Shaping a nanobody against a DinB superfamily protein

The target is a DinB superfamily protein from the Terrabacteria group of bacteria, and the sequence used may be one domain of it. The binding site combines helical surface with neighbouring loops, one of them rich in acidic residues. The binder is a nanobody, a single antibody domain with three variable loops, CDR1 to CDR3, on a supporting framework.

Target sequence: MKATQLSIDTLDRARERFLETLEEMTLDEANTMPQPLIKSVTWLIWHTSRTIDYQISNLAGLSPVWFDGHKEAFRLDLPDDTEDWKHTPQEAAKVIAPSKEVLINYLNAAITRTHNYLENLPEESLSDIIDTSWTPAVTRQVRIVSTIDDAVMHSGQAVYSKRLVLGH

Starting nanobody: QVKLQQSGGGLVQPGGSLRLSCAASESISGNVSLGWYRQAPGNQRELVATINSGGSTNYADSVKGRFTISRDNAKNTVYLQMNNLEPGDTAVYYCNLLKWSGSFKVDFYWGQGTQVTVSS

This is the structural model for those sequences.
Amino acid sequence: MKATQLSIDTLDRARERFLETLEEMTLDEANTMPQPLIKSVTWLIWHTSRTIDYQISNLAGLSPVWFDGHKEAFRLDLPDDTEDWKHTPQEAAKVIAPSKEVLINYLNAAITRTHNYLENLPEESLSDIIDTSWTPAVTRQVRIVSTIDDAVMHSGQAVYSKRLVLGH
Amino acid sequence: QVKLQQSGGGLVQPGGSLRLSCAASESISGNVSLGWYRQAPGNQRELVATINSGGSTNYADSVKGRFTISRDNAKNTVYLQMNNLEPGDTAVYYCNLLKWSGSFKVDFYWGQGTQVTVSS
Repeated sequence: MKATQLSIDTLDRARERFLETLEEMTLDEANTMPQPLIKSVTWLIWHTSRTIDYQISNLAGLSPVWFDGHKEAFRLDLPDDTEDWKHTPQEAAKVIAPSKEVLINYLNAAITRTHNYLENLPEESLSDIIDTSWTPAVTRQVRIVSTIDDAVMHSGQAVYSKRLVLGH
Repeated sequence: QVKLQQSGGGLVQPGGSLRLSCAASESISGNVSLGWYRQAPGNQRELVATINSGGSTNYADSVKGRFTISRDNAKNTVYLQMNNLEPGDTAVYYCNLLKWSGSFKVDFYWGQGTQVTVSS
């Protein structure tokens, strides 16, 4: 089994967890922050999709899929360079999707980009150094693992956010 | 919040040259990835050029040999020198910065966009 296949399988489990979580909610519930410091399921899916999209597109030498209709579909009242990790509760509350399909479409597009990248990636390139500004230098595999780790983590957070919103 | 302020651009005839600048409000000497992208009306935004922290560059095939990305870390500025411009280079050009903090936190920054128009 290739290391890239393990990465694909792991990412797909995170995708499944997000989609199952979202399926059990109405749109209004998904857009609801359960508490001021707890992100909505919508925010978690958007942030995760955005992280995948930007990091994988950068590795692949492509523009983020965000600009291929997804920005227009979301119509967020936030700038494209909003700082996800530093959102105040007020900023996080502005991450609202107009439909569940908008969320699903962006997540799927980001993951499809990632499947294409990993399926065509030579395994020997996983050790390539891609950023020397860190100690130790960042390899391709470290950036890929970082991307998948973020998705797995937030998909677990989405289950908890759903339970808080639904009360079960 | 890193802010990216773009300058340069404008109207130019085919075969002409322009230099785009993008000044960052924070140091660009580490922990960042820099690039230029462009978007023409009705098209997807596309990569033009990137430069990593070690100075290695990558270019879209359509601009190789004509465009040069460079950085001046002392001025926190990334440049795009565009030579031998063609009508197909007409687009809004965006500078981009990815900033990593910690093992998994990344933030994304975009400049405001600069129009480049190549017309006879």

Residues are numbered sequentially along each chain, without an antibody numbering scheme. All structures and binding effects here are computed, and only experiments could confirm them. The starting nanobody is the first lead.

Is the nanobody a worse binder after G30R than the current lead? No, it is predicted to bind about the same. In CDR1, G30 only grazes target S133, whereas arginine forms a hydrogen bond to that residue's backbone. Binder L98 also gains contact with target Y54, but binder S53 loses its hydrogen bond to target D131. The gains and the loss may cancel, and the lead stays unchanged.

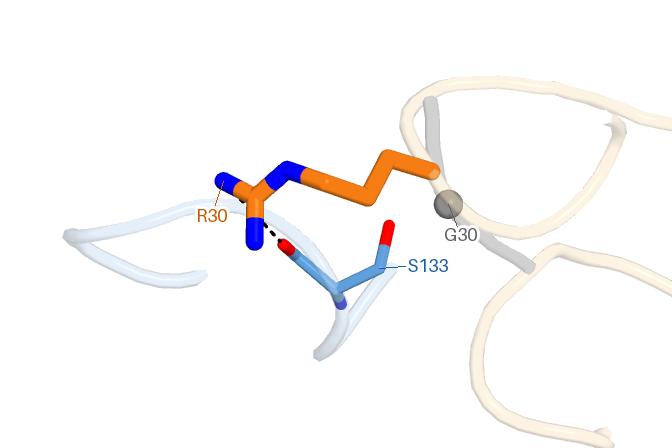
G30R beside target S133, with the old side chain in gray, the new one in orange and target residues in blue. Here and below, any dashes link polar atoms that lie close in one sampled model; the text goes by what most predictions agree on, which may be fewer bonds.

Is the variant with S33V and V106E a stronger or weaker binder than the current lead? Much weaker, by prediction. The model cannot place it reliably, so its contacts are unknown. In the lead, S33 of CDR1 hydrogen-bonds to target N58, and V106 of CDR3 rests against target Q55. Valine lacks the hydroxyl for that bond, and glutamate puts a charge where a nonpolar group sat. Either could be responsible.

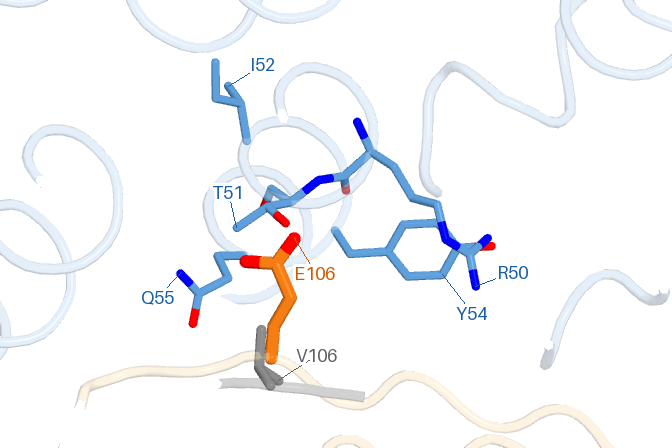
V106E laid onto the earlier design's pose, with target R50, T51, I52, Y54 and Q55.

How do N52D and G102K change affinity for the target? They probably lower it sharply, and no dependable pose emerges. Beforehand, N52 in CDR2 just brushes target I130, and G102 in CDR3 just brushes target W134. Aspartate might be repelled by nearby target D131, and lysine might crowd the loop, but such faint contacts explain little.

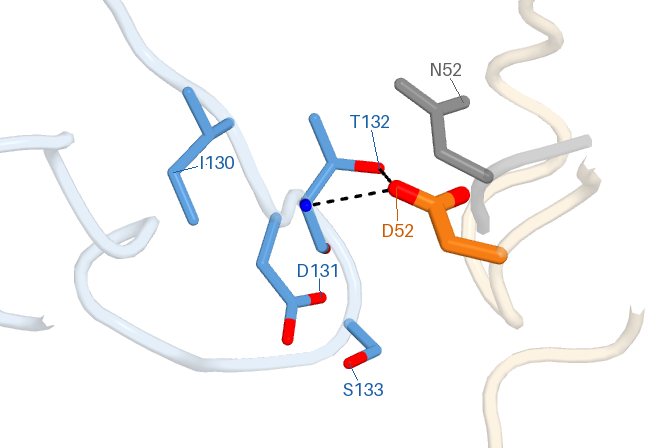
N52D beside target I130, D131, T132 and S133.

Would S53M, W100F and S103T together be considered affinity-maturing? No, they are predicted to erode affinity severely, leaving the binding position uncertain. All three original residues make hydrogen bonds: S53 in CDR2 to target D131 and the backbone of S133, W100 in CDR3 to target Q55, and S103, through its backbone, to target S146. Methionine and phenylalanine cannot supply the same side-chain bonds, a plausible cost, though the blame cannot be divided.

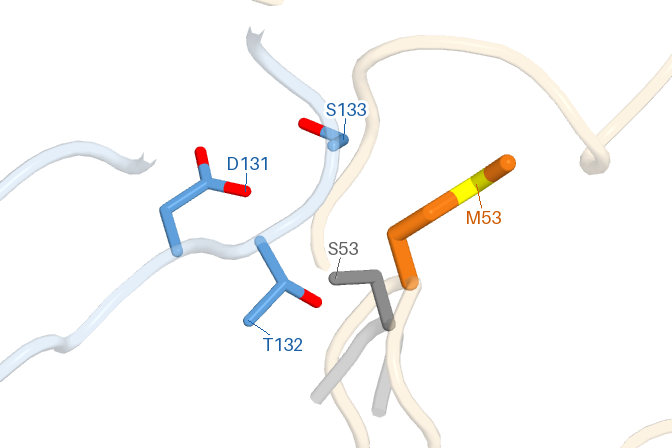
S53M beside target D131, T132 and S133.

Should I expect G30R, K99R and F108V to boost binding? Yes, a boost is predicted, and this variant becomes the lead. R30 again bonds to the backbone of target S133 and now also lies against W134. In CDR3, neither lysine nor arginine at 99 holds a steady target contact, while valine at 108 packs against target R50 and Y54 as phenylalanine did. Binder L47 gains target L62, binder L98 gains target Y54, and the bond from binder S53 to target D131 disappears.

Since G30R alone made little difference, the gain probably needs at least one of the CDR3 substitutions. The smaller valine may let the surfaces settle together, but this round does not isolate it.

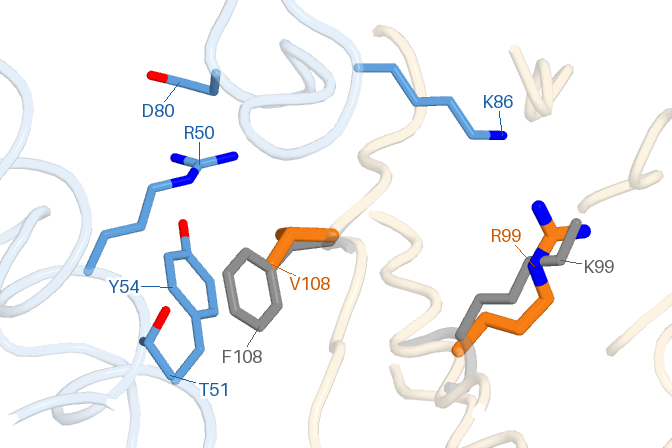
F108V and K99R with target R50, T51, Y54, D80 and K86.

Is the nanobody a worse binder after N52A and L98V? Yes, it is predicted to bind far worse, with no trustworthy pose. In the current lead, N52 hydrogen-bonds to the backbone of target I130, and L98 in CDR3 packs against target Y54 and N58. Alanine cannot make that bond, and the shorter valine may fall short of the helix.

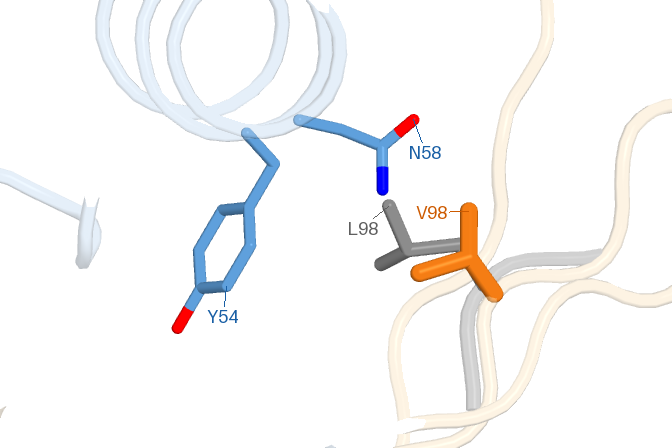
L98V laid onto the earlier design's pose, with target Y54 and N58.

Is the V108H variant stronger or weaker than the current lead? Weaker, in the prediction. Valine packs against target R50 and Y54, whereas histidine hydrogen-bonds to target S63 and touches F67 in a different binding pose. The polar ring seems a poorer match for the original spot, and a new hydrogen bond does not make up for the move.

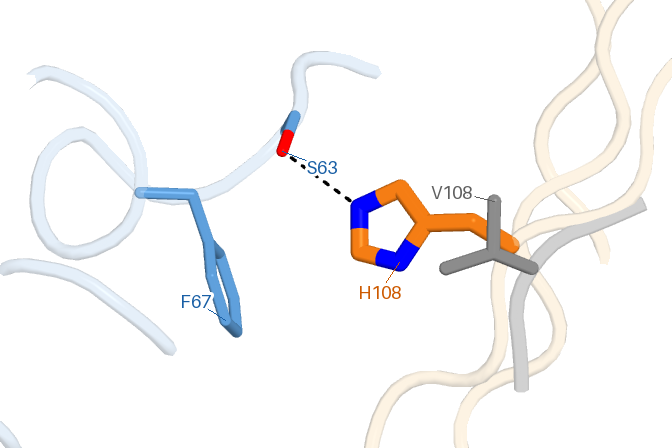
V108H with target S63 and F67, the old binder laid onto the new pose.

How does S103P change affinity? It probably raises it, and the variant becomes the lead. By now S103 makes only glancing contact with target S146, and proline does likewise, but neighbouring binder F104 gains packing against S146. Proline restricts the backbone, so it may hold CDR3 in a shape that presents F104 well. This substitution stands alone and earns the credit, although the mechanism is an inference.

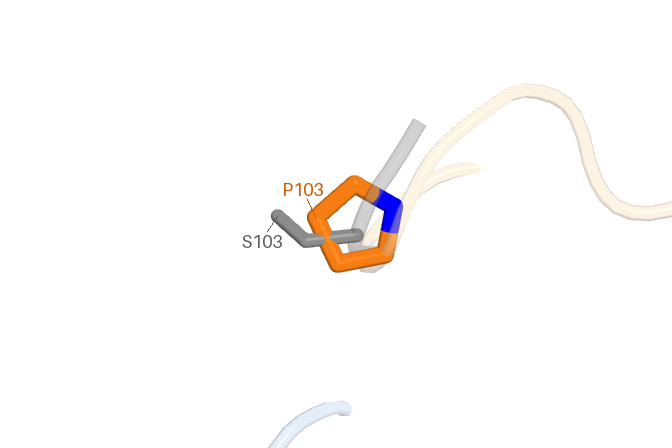
S103P, with no target residue close enough to be drawn.

Would N52G with F104L count as affinity maturation? No, the pair is predicted to erode affinity badly. Glycine gives up the bond from position 52 to the backbone of target I130 and makes no lasting contact. Leucine at 104 still meets target S146, as phenylalanine did. Binder W100 also loses its bond to target Q55, so the damage may spread beyond the substituted positions.

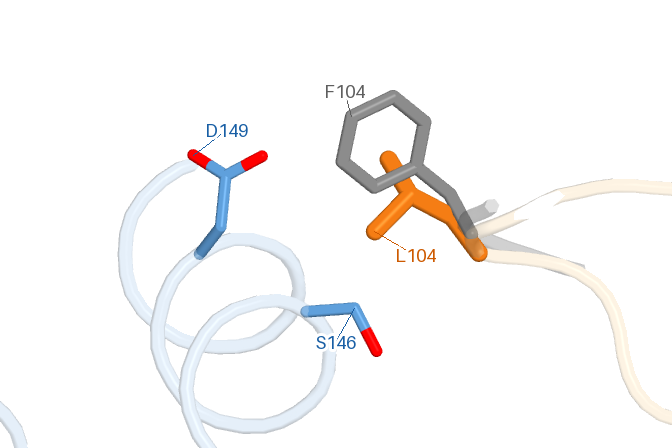
F104L beside target S146 and D149.

Should I expect L98F and G102D to boost binding? No, expect a decline. Phenylalanine keeps leucine's contacts with target Y54 and N58, and aspartate, like glycine, scarcely reaches target W134. Binder W100 and P103 gain packing against W134, while binder N31 loses a hydrogen bond to it. Binder D107 leaves the like charge of target D84 and touches E83. These mixed changes do not clearly explain the result.

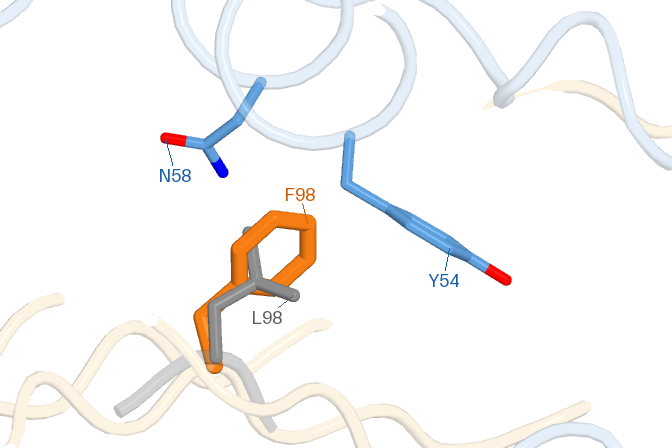
L98F beside target Y54 and N58.

Is the nanobody a worse binder after R30P, N52D and G102A? Yes, it is predicted to bind much worse. Proline loses arginine's contact with target S133, and aspartate at 52 loses the bond to the backbone of target I130. That fits asparagine acting as a hydrogen-bond donor, which charged aspartate cannot do. Alanine at 102 still only skims target W134, though binder P103 gains contact there. The bonds from binder S33 to target N58 and from binder W100 to target Q55 also vanish, suggesting a broadly loosened interface.

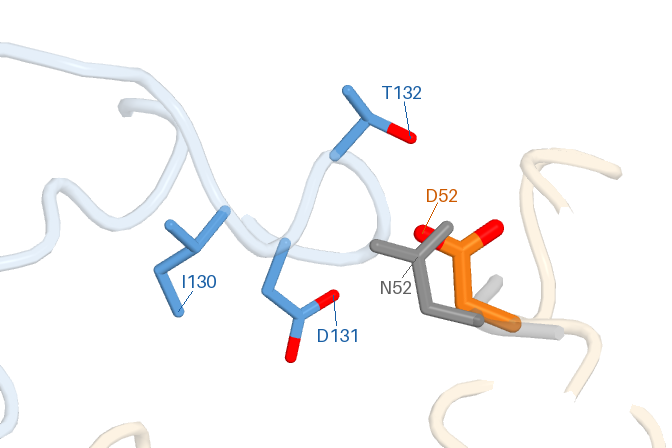
N52D with target I130, D131 and T132.

Is the variant with W100F and V106F stronger or weaker than the current lead? Far weaker, as modelled. Phenylalanine at 100 keeps the packing against target R143 but lacks the ring NH with which tryptophan bonds to Q55. At 106, the larger ring extends contact from target Q55 to T51 and Y54. The lost bond or the added bulk could be at fault, and wider contact does not rescue the pair.

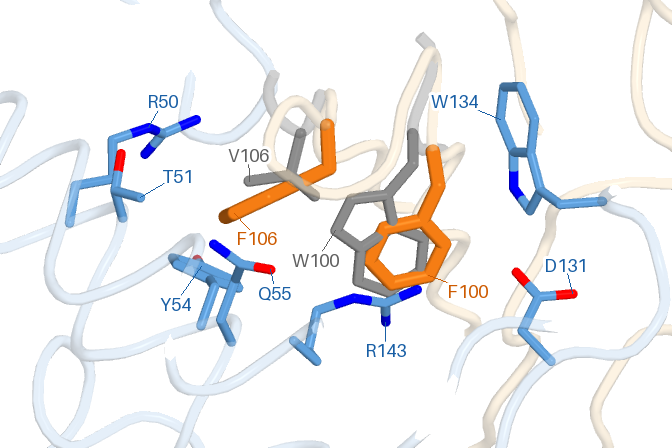
V106F and W100F with target R50, T51, Y54, Q55, D131, W134 and R143.

How does S53W change affinity? It probably lowers it greatly. Serine now only lightly touches target D131 and S133. With tryptophan the nanobody adopts another pose, in which the ring merely grazes target I130 and T132. There appears to be little room here for a large side chain, which also fits the earlier variant containing S53M.

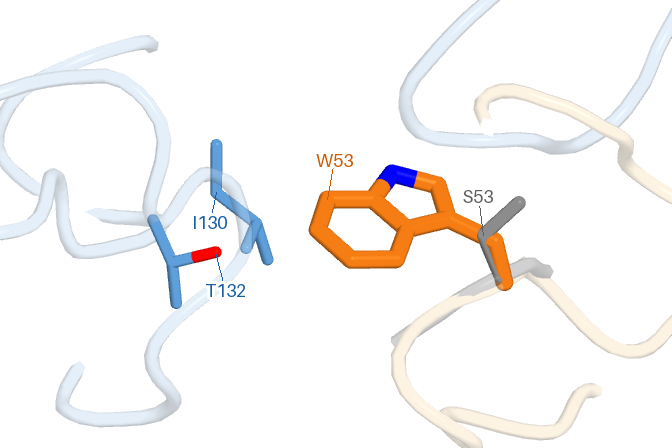
S53W with target I130 and T132, the old binder laid onto the new pose.

Would L98I with V108H be considered affinity-maturing? No, a steep loss of affinity is predicted. The pose shifts and both positions leave target Y54. Isoleucine at 98 also leaves target N58 and lands on L62 and S63, while histidine again bonds to target S63 and touches F67. V108H alone already moved the nanobody, and isoleucine's branching near the backbone may add to the cost.

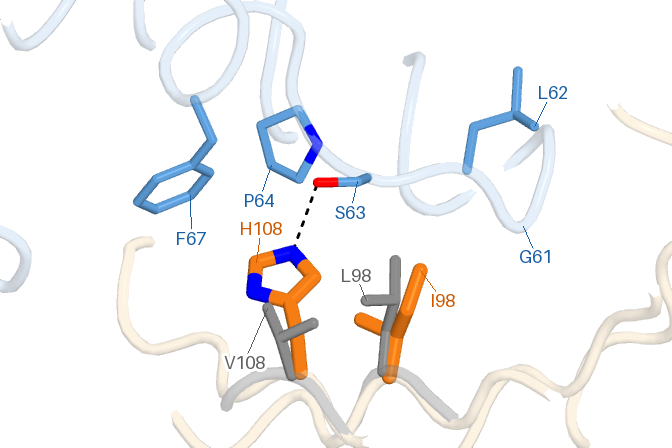
V108H and L98I with target G61, L62, S63, P64 and F67, the old binder laid onto the new pose.

Should I expect N52K and V108Y to boost binding? No, a decline is expected. Lysine trades the bond to the backbone of target I130 for a faint touch. Tyrosine at 108 reaches target R50 as well as the Y54 that valine contacts, and binder D107 moves away from the like charge of target D84. These apparent benefits may be outweighed by the lost bond, or the ring itself may fit less well.

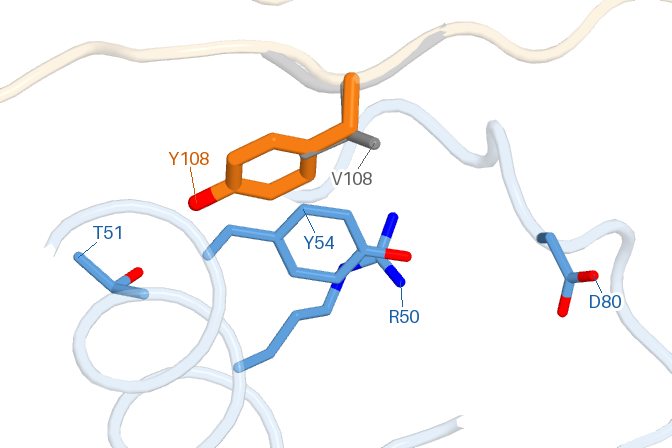
V108Y with target R50, T51, Y54 and D80.

Is the nanobody a worse binder after F104T and Y109M? Yes, far worse by prediction, and its placement becomes unreliable. In the lead's CDR3, F104 lies against target S146, while Y109 packs against target D81 and E83 and hydrogen-bonds to E83. Threonine offers much less surface and methionine has no hydroxyl, so two supports may be weakened at once.

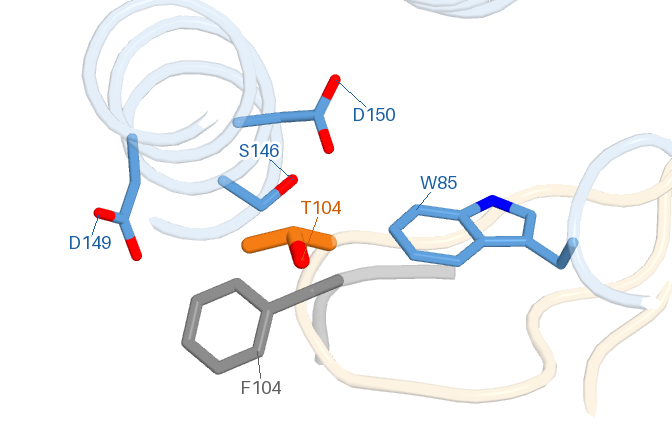
F104T laid onto the earlier design's pose, with target W85, S146, D149 and D150.

Is the variant with G54S and G102S stronger or weaker than the current lead? Stronger, by prediction, and it becomes the lead. In CDR2, G54 hardly touches target T132, whereas serine hydrogen-bonds to it. Serine at 102 stays at the fringe of target W134, as glycine did, while binder P103 gains packing there. Binder Q1 loses a hydrogen bond to target D81, though the finished model still shows one to that residue's backbone. The T132 bond is a plausible source of the gain, but neither serine is tested alone.

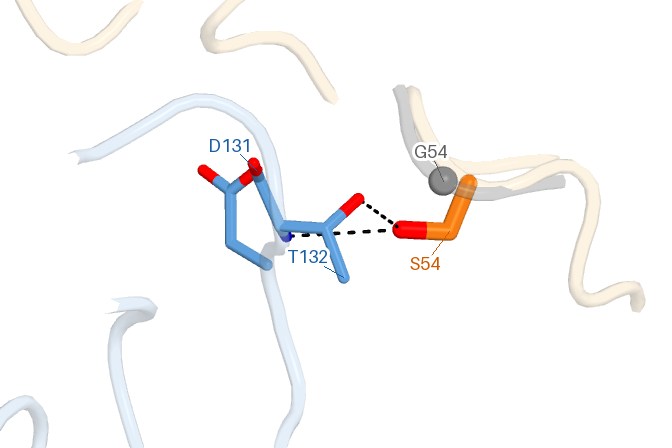
G54S beside target D131 and T132.

This is the best design overall, carrying G30R, G54S, K99R, G102S, S103P and F108V. It is predicted to bind far better than the starting nanobody, and its interface is modelled with confidence.

Final nanobody: QVKLQQSGGGLVQPGGSLRLSCAASESISRNVSLGWYRQAPGNQRELVATINSSGSTNYADSVKGRFTISRDNAKNTVYLQMNNLEPGDTAVYYCNLLRWSSPFKVDVYWGQGTQVTVSS

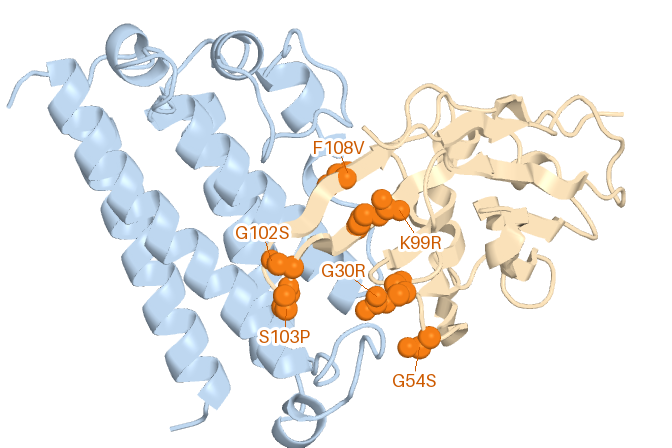
The whole final complex, with the target in pale blue, the binder in pale orange and side chains that differ from the start as orange spheres.

What does this target want from a binder? Along its helices, the predictions favor nonpolar packing with well-placed hydrogen bonds. Binder L98, V108 and framework W110 gather around target Y54, and binder S33 bonds to target N58. Binder V106 meets target Q55, while binder W100 bonds to Q55 and packs against R143. Proline is favored at binder position 103, beside F104, which rests on target S146.

On the target loop from I130 to W134, the predictions favor small, neutral polar side chains from CDR2: asparagine at 52 and serine at 53 and 54, with CDR1 contributing R30 and N31. Binder Y109 and W110 hold the target's acidic loop around D80 to E83, and framework Y37, R45 and L47 cover the stretch from target G61 to F67, although these framework positions are untested.

The clearest substitutions to avoid are tryptophan at binder position 53 and histidine at 108, each unfavorable alone. The predictions also discourage replacing binder N52, L98, W100, F104 or V106, or adding charge at 102, though that evidence comes only from combined substitutions. Overall, they favor modest changes that preserve the pose and its hydrogen bonds over larger side chains that simply touch more of the target.